Substitutions in a nanobody against a Brevibacterium SHOCT-like protein

The target is the DUF1707 SHOCT-like domain-containing protein from Brevibacterium: MNHSDDPVVRIRIGHAECEAVIDTLRDAAADGRLTLDELDERIGCAAEARVFGDVDALVADLPVRRPSDQLRPLSAPH

The starting nanobody, numbered sequentially along its chain: QVQLVETGGGLVQAGGSLRLSCAASGSISSIYAMGWFRQAPGKEREFVATIILSGGRTYYADSVKGRFTISRDNGKNMVYLQMHSLKPEDTAIYYCAASRGFIGRYTGKPDYWGQGTQVTVSS

Co-folded model of the target and the binder:
Amino acid sequence: MNHSDDPVVRIRIGHAECEAVIDTLRDAAADGRLTLDELDERIGCAAEARVFGDVDALVADLPVRRPSDQLRPLSAPH
Amino acid sequence: QVQLVETGGGLVQAGGSLRLSCAASGSISSIYAMGWFRQAPGKEREFVATIILSGGRTYYADSVKGRFTISRDNGKNMVYLQMHSLKPEDTAIYYCAASRGFIGRYTGKPDYWGQGTQVTVSS
């Protein structure tokens, strides 16, 4: 699936989603996955994000679940 | 894999305008961001602008804010850099870049690069 074509990525984020992304970015920096400069840049971008697709990109290279994935039903175990 | 081909470079007078295009092809479904970098002779390659393909948000280097606009053509896998109020210090080879993650000033290397297109701004 093309990331830009997924309708859930256009759903607007709120304060809670923005803060959760920032916490994820801080954890990544604490784990050594981001430098402090990278962290500061991505936090600034998160503050300007309007939809899930904006914040998905900010964590796409990190070993975390994408913010937009929380909007999808979990698959039932078989 | 992803191939990126830049077009639109050339010679322009200071104060002029130019529009660069980047055509992306291949396995583009995994790409979250596309952007532009530039490299002047004897200098390191530097970030110019990025667009997040999944959300549409754009970011710019301070040196180009208000003068350059990055955009995309929905459905044609094209990204553009519209440049206005060009200065001699904008002279550089401009590279299109694509990444499976974020592209910014401090991001490591993007995953894919184009061949570059020369922009020369005369005084």

All structures here are computer models, and every effect on binding is predicted from them rather than measured.

1. Binder G55, in CDR2, only grazes target V51, G53 and D54. How does G55→A affect affinity relative to the starting design, our first incumbent? Prediction: Affinity decreases, so the incumbent stays. Alanine adds no contact, and binder I52 and R57 lose interactions with target D54. The loop may need glycine's small size or backbone freedom.

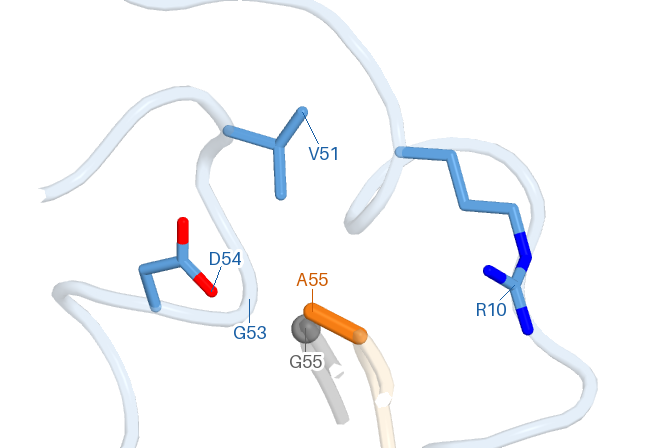
G55→A near target V51, G53 and D54, with the old side chain gray, the new one orange and target residues blue. Dashes in these pictures mark polar contacts in a single prediction; the discussion ignores those that don't recur across predictions.

2. Binder S54 (CDR2) rests against target H3 and hydrogen-bonds to the G53 backbone, while binder F102 (CDR3) nestles among target E41, R42, C45 and L58. Would S54→P/F102→H beat the incumbent? Prediction: Probably not; it would fall short. Proline reaches target V9 but cannot donate serine's hydrogen bond, and the more polar histidine leaves E41, R42 and C45. Either loss could be responsible.

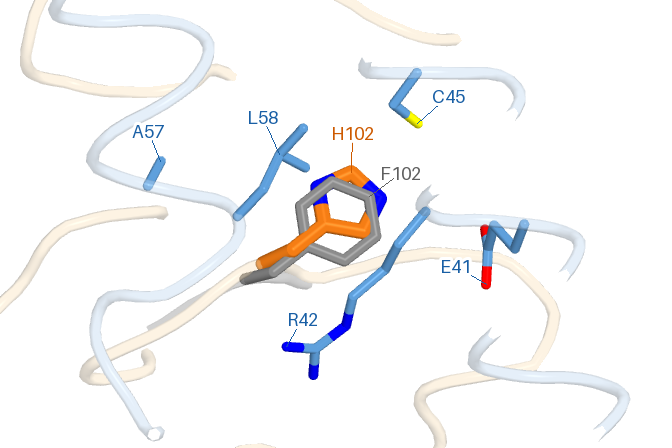
F102→H among target E41, R42, C45, A57 and L58.

3. Binder I52, in CDR2, lies against target D54 and A57. Does I52→R give the target a stronger partner? Prediction: No, a far weaker one. The variant cannot be placed reliably on the target. Despite the nearby aspartate, a long, charged side chain probably fits this spot poorly.

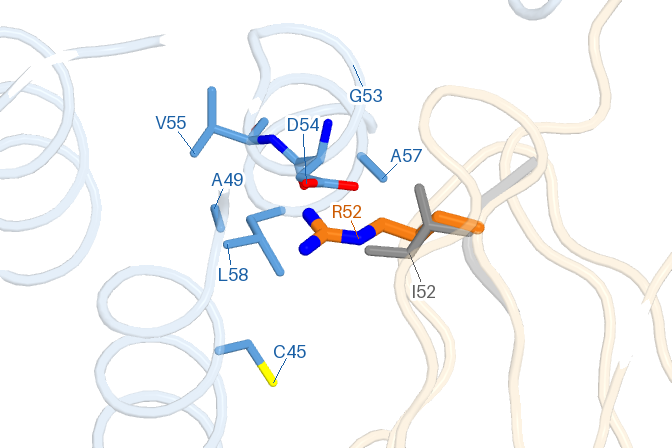
I52→R laid onto the earlier pose, near target C45, D54 and A57.

4. Binder Y32, in CDR1, hydrogen-bonds to target H3 and R66 and leans on D56, A57 and A60. What does Y32→R do to affinity? Prediction: Affinity decreases. Arginine touches H3 and A60 but loses the hydrogen bonds, and its charge approaches target R66, which likely repels it.

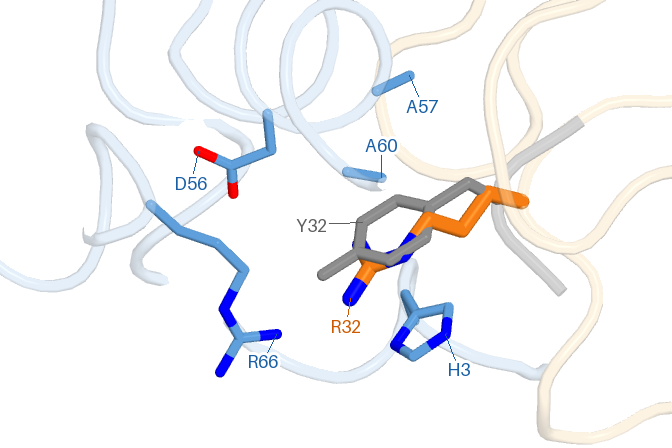
Y32→R beside target H3, A60 and R66.

5. Binder G55 sits at the edge of target V51, G53 and D54. If built, would G55→E outdo the incumbent? Prediction: Probably not; it would fall far short. No dependable binding arrangement emerges. Glutamate may compound the problem seen with alanine by bringing more bulk, and a negative charge, toward target D54.

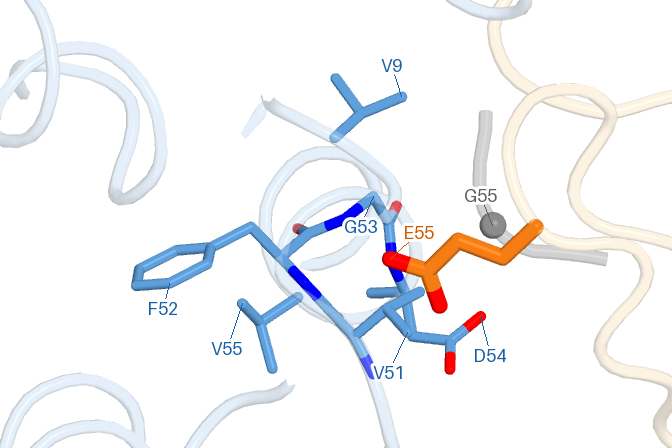
G55→E laid onto the earlier pose, near target V51, G53 and D54.

6. Binder S54 contacts target H3 and G53, and binder Y59, also in CDR2, lies against target C45 and hydrogen-bonds to its backbone. Does S54→R/Y59→P make a stronger partner? Prediction: No, a weaker one. Arginine forms a salt bridge with target D54, but proline gives up C45. The binder shifts, taking its Y32 away from target H3 and D56. These losses apparently outweigh the new charge pair.

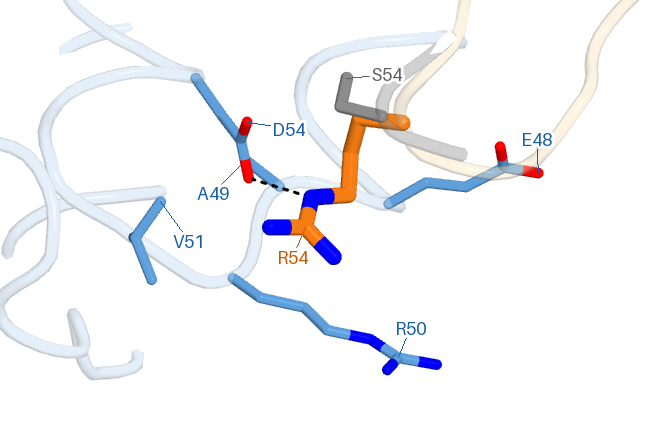
S54→R near target E48, R50 and D54, with the old binder laid onto the new pose.

7. In CDR3, binder F102 covers target E41, R42, C45 and L58, while binder Y106 lies along target D37, E38 and E41, an acidic stretch of helix. How does F102→Y/Y106→L change affinity? Prediction: Affinity decreases. The new tyrosine gains a hydrogen bond to E41 but loses the backbone bond to target A57. Leucine leaves D37 and E38, though binder T107 picks up E38. The two effects cannot be separated.

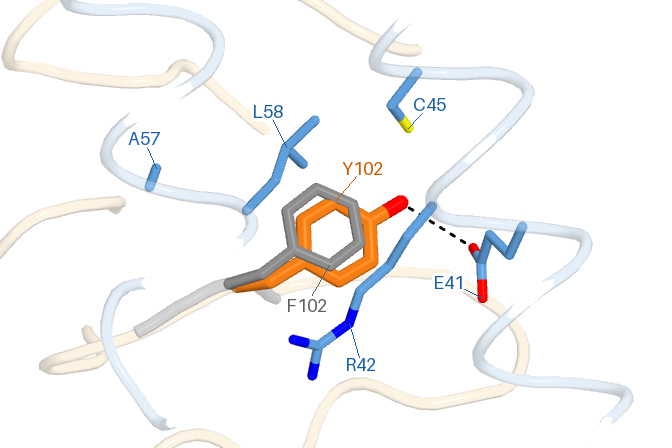
F102→Y among target E41, R42, C45, A57 and L58.

8. Binder R100, in CDR3, merely brushes target A60, while binder F102 sits against target E41, R42, C45 and L58. Would R100→G/F102→Y bind better than the incumbent? Prediction: Probably not; it would trail. Tyrosine again hydrogen-bonds to E41, but the binder moves, and its Y32 trades target H3 and D56 for D54 and L58. That rearrangement may be the cost.

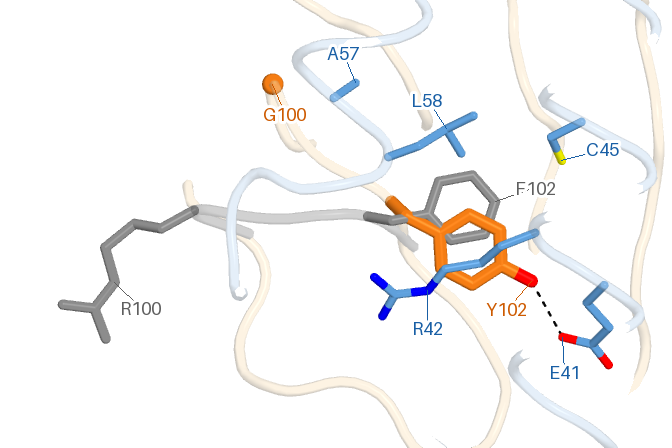
R100→G/F102→Y, with target E41, R42, C45, A57 and L58.

9. Binder S54 touches target H3 and G53, and binder Y106 touches target D37, E38 and E41. Is S54→R/Y106→G a stronger partner? Prediction: No, a weaker one. Glycine makes almost no contact. As in round 6, arginine pairs with target D54 and binder Y32 loses target H3, suggesting that this salt bridge comes with a less favorable position.

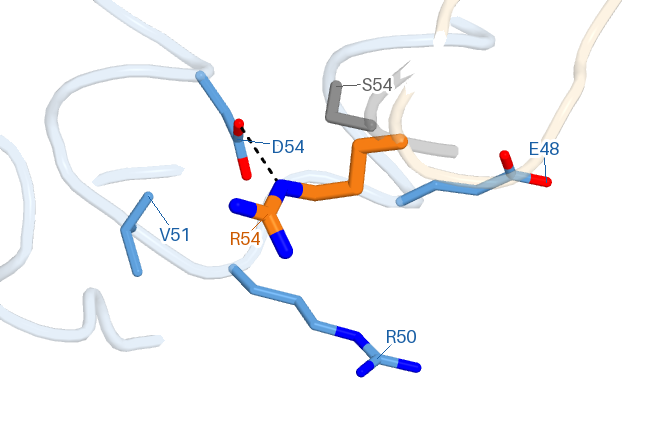
S54→R near target E48, R50 and D54, with the old binder laid onto the new pose.

10. Binder R100 skims target A60, and binder Y106 faces target D37, E38 and E41. What effect does R100→E/Y106→E have on affinity? Prediction: Affinity decreases. Binder E106 hydrogen-bonds to target T35 but sits near D37 and E38, where repulsion is likely. The binder also shifts, as in round 8, which likewise replaced R100.

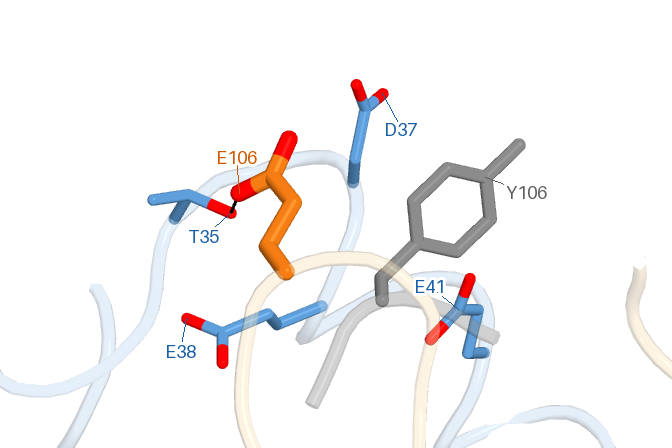
Y106→E beside target T35, D37, E38 and E41.

11. Binder Y106 lays its ring along target D37, E38 and E41, with a backbone hydrogen bond to E41. Would Y106→K beat the incumbent? Prediction: Most likely, yes, and it becomes the incumbent. The backbone bond survives, and binder T107 now settles against D37 and E38, although binder Y59 loses its hydrogen bond to target C45. Lysine forms no salt bridge, but it may suit the acidic surroundings while leaving room for T107.

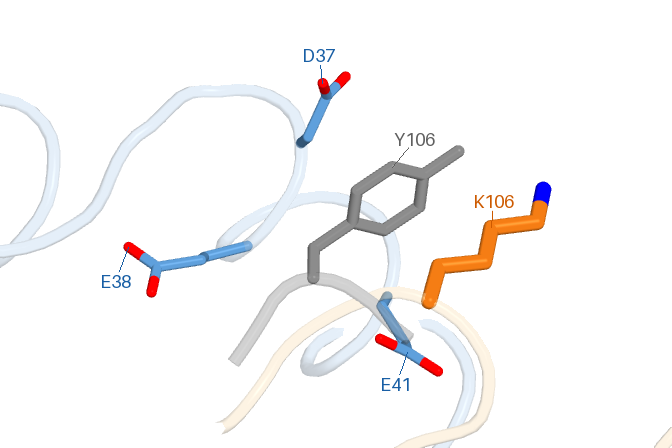
Y106→K beside target D37, E38 and E41.

12. Binder I31, in CDR1, hardly reaches target H3, while binder S54 contacts target H3 and G53. Does I31→V/S54→D give a stronger partner than the K106 incumbent? Prediction: Yes, a stronger one, and both substitutions carry forward. Binder V31 makes a backbone hydrogen bond to H3. Binder D54 hydrogen-bonds to target H3 and the S4 backbone, touches V9, and bonds to R10 through its own backbone. This network near the target's N-terminus plausibly offsets the like charge of target D56, though neither substitution is tested alone.

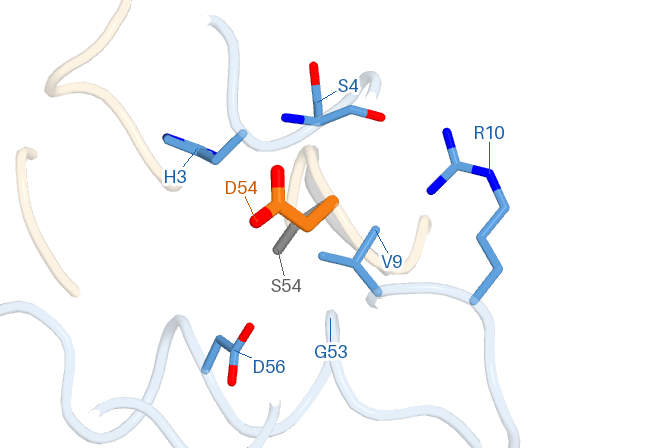
S54→D among target H3, S4, V9, R10, G53 and D56.

13. Binder R57, in CDR2, forms a salt bridge with target E48 and hydrogen-bonds to E48 and D54; binder G104, in CDR3, just grazes target E41. How does R57→K/G104→R affect affinity? Prediction: Affinity decreases sharply, so the incumbent stays. Lysine keeps the charge but none of those bonds. Binder R104 pairs with target E38, yet binder T107 loses contacts with target D37, E38 and E41. Disruption on both loops probably outweighs the gain.

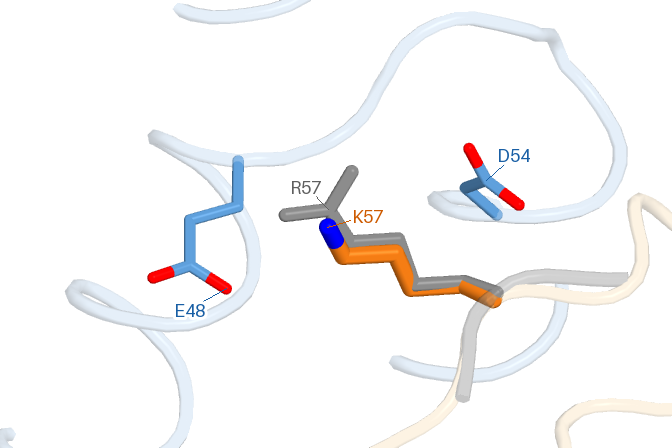
R57→K beside target E48 and D54.

14. Binder I52 meets target D54 and A57, and binder F102 meets target E41, R42, C45 and L58. If built, would I52→Q/F102→Y surpass the incumbent? Prediction: Probably not; it would fall well short. Tyrosine keeps the same neighbors, but glutamine loses target D54, as does the backbone hydrogen bond from binder R57. Looser CDR2 packing may contribute, but the contacts do not fully explain so large a drop.

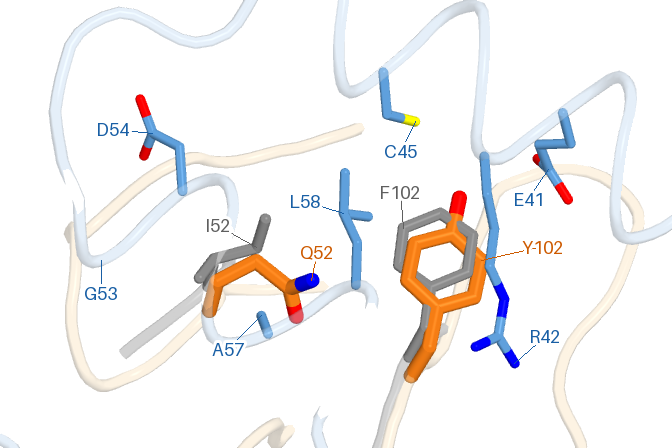
I52→Q/F102→Y, with target E41, R42, C45, D54, A57 and L58.

15. Binder T107, in CDR3, rests on target D37 and E38 and hydrogen-bonds to E41 through both backbone and side chain. Does T107→V make a stronger partner? Prediction: No, a weaker one. The similarly shaped valine keeps the packing and backbone bond, so the missing hydroxyl's bond to E41 is the likely cause.

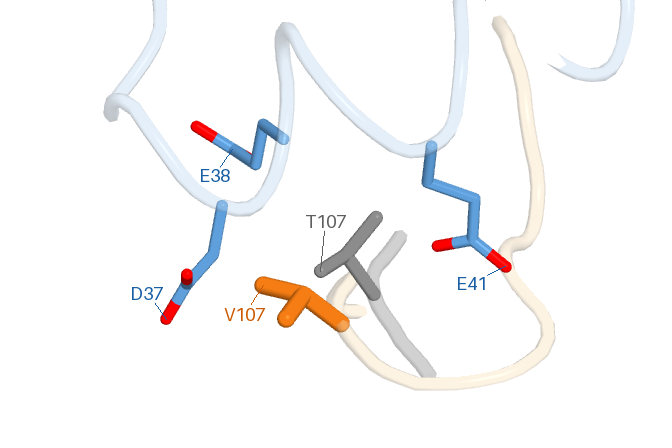
T107→V beside target D37, E38 and E41.

16. Binder F102 sits among target E41, R42, C45 and L58, and binder K106 makes a backbone hydrogen bond to E41. What does F102→Y/K106→R do to affinity? Prediction: Affinity decreases steeply. The models settle on no trustworthy placement, so contacts cannot explain why. Every variant carrying Y102 has lost, though always alongside another substitution.

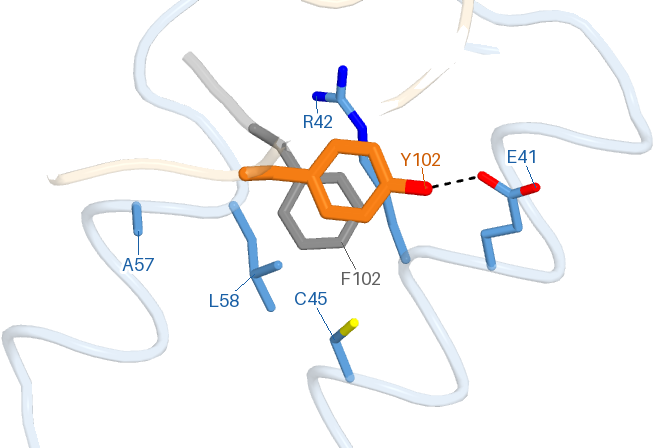
F102→Y among target E41, R42, C45, A57 and L58.

17. Binder D54 bonds to target H3, S4 and R10, while binder G55 skims target V51, G53 and D54. Would D54→R/G55→S beat the incumbent? Prediction: Probably not; it would fall far behind. Where this variant would sit remains uncertain. Reversing the charge presumably breaks the aspartate's network, and serine may hamper the loop as other replacements for G55 seem to.

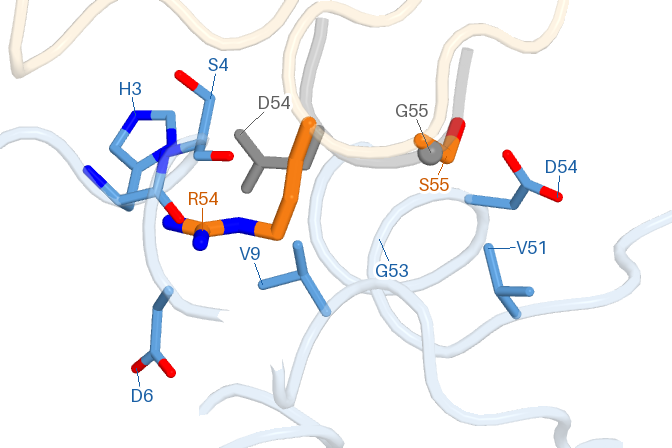
D54→R/G55→S laid onto the earlier pose, near target H3, S4, V9, G53 and D54.

The best design is the round 12 incumbent, carrying I31→V/S54→D/Y106→K. It is predicted to bind better than the start, with moderate confidence in its modelled interface: QVQLVETGGGLVQAGGSLRLSCAASGSISSVYAMGWFRQAPGKEREFVATIILDGGRTYYADSVKGRFTISRDNGKNMVYLQMHSLKPEDTAIYYCAASRGFIGRKTGKPDYWGQGTQVTVSS

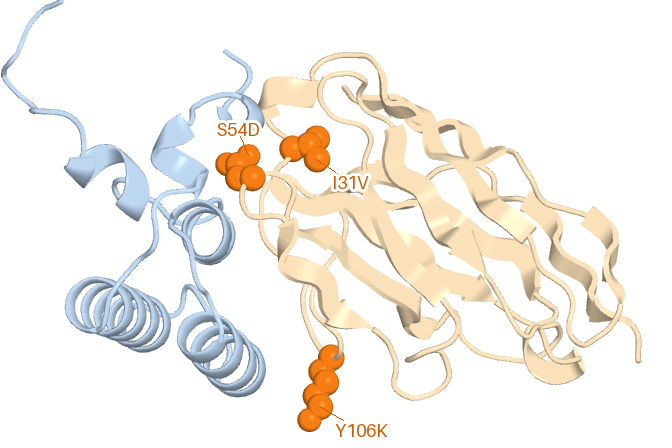
The final complex, with the target pale blue, the binder pale orange and the changed side chains as orange spheres.

For this target, the predictions favor short polar contacts near its N-terminus, here from binder D54 and the V31 backbone, with aromatic binder Y32 spanning target H3 to R66. In CDR2 they favor compact, hydrophobic I52, glycine at 55 and arginine at 57 facing target E48. In CDR3 they favor phenylalanine at 102 against target C45 and L58, lysine at 106 by the acidic helix, and a hydroxyl at 107 for target E41. Support is clearest at binder positions 32, 52, 55, 106 and 107, each changed alone.

The predictions discourage arginine at binder positions 32 and 52, any side chain tried at 55 and, less certainly, arginine at 54, tyrosine at 102 or an acid at 106. They also argue against adding a salt bridge at the expense of existing contacts with target H3 or E41.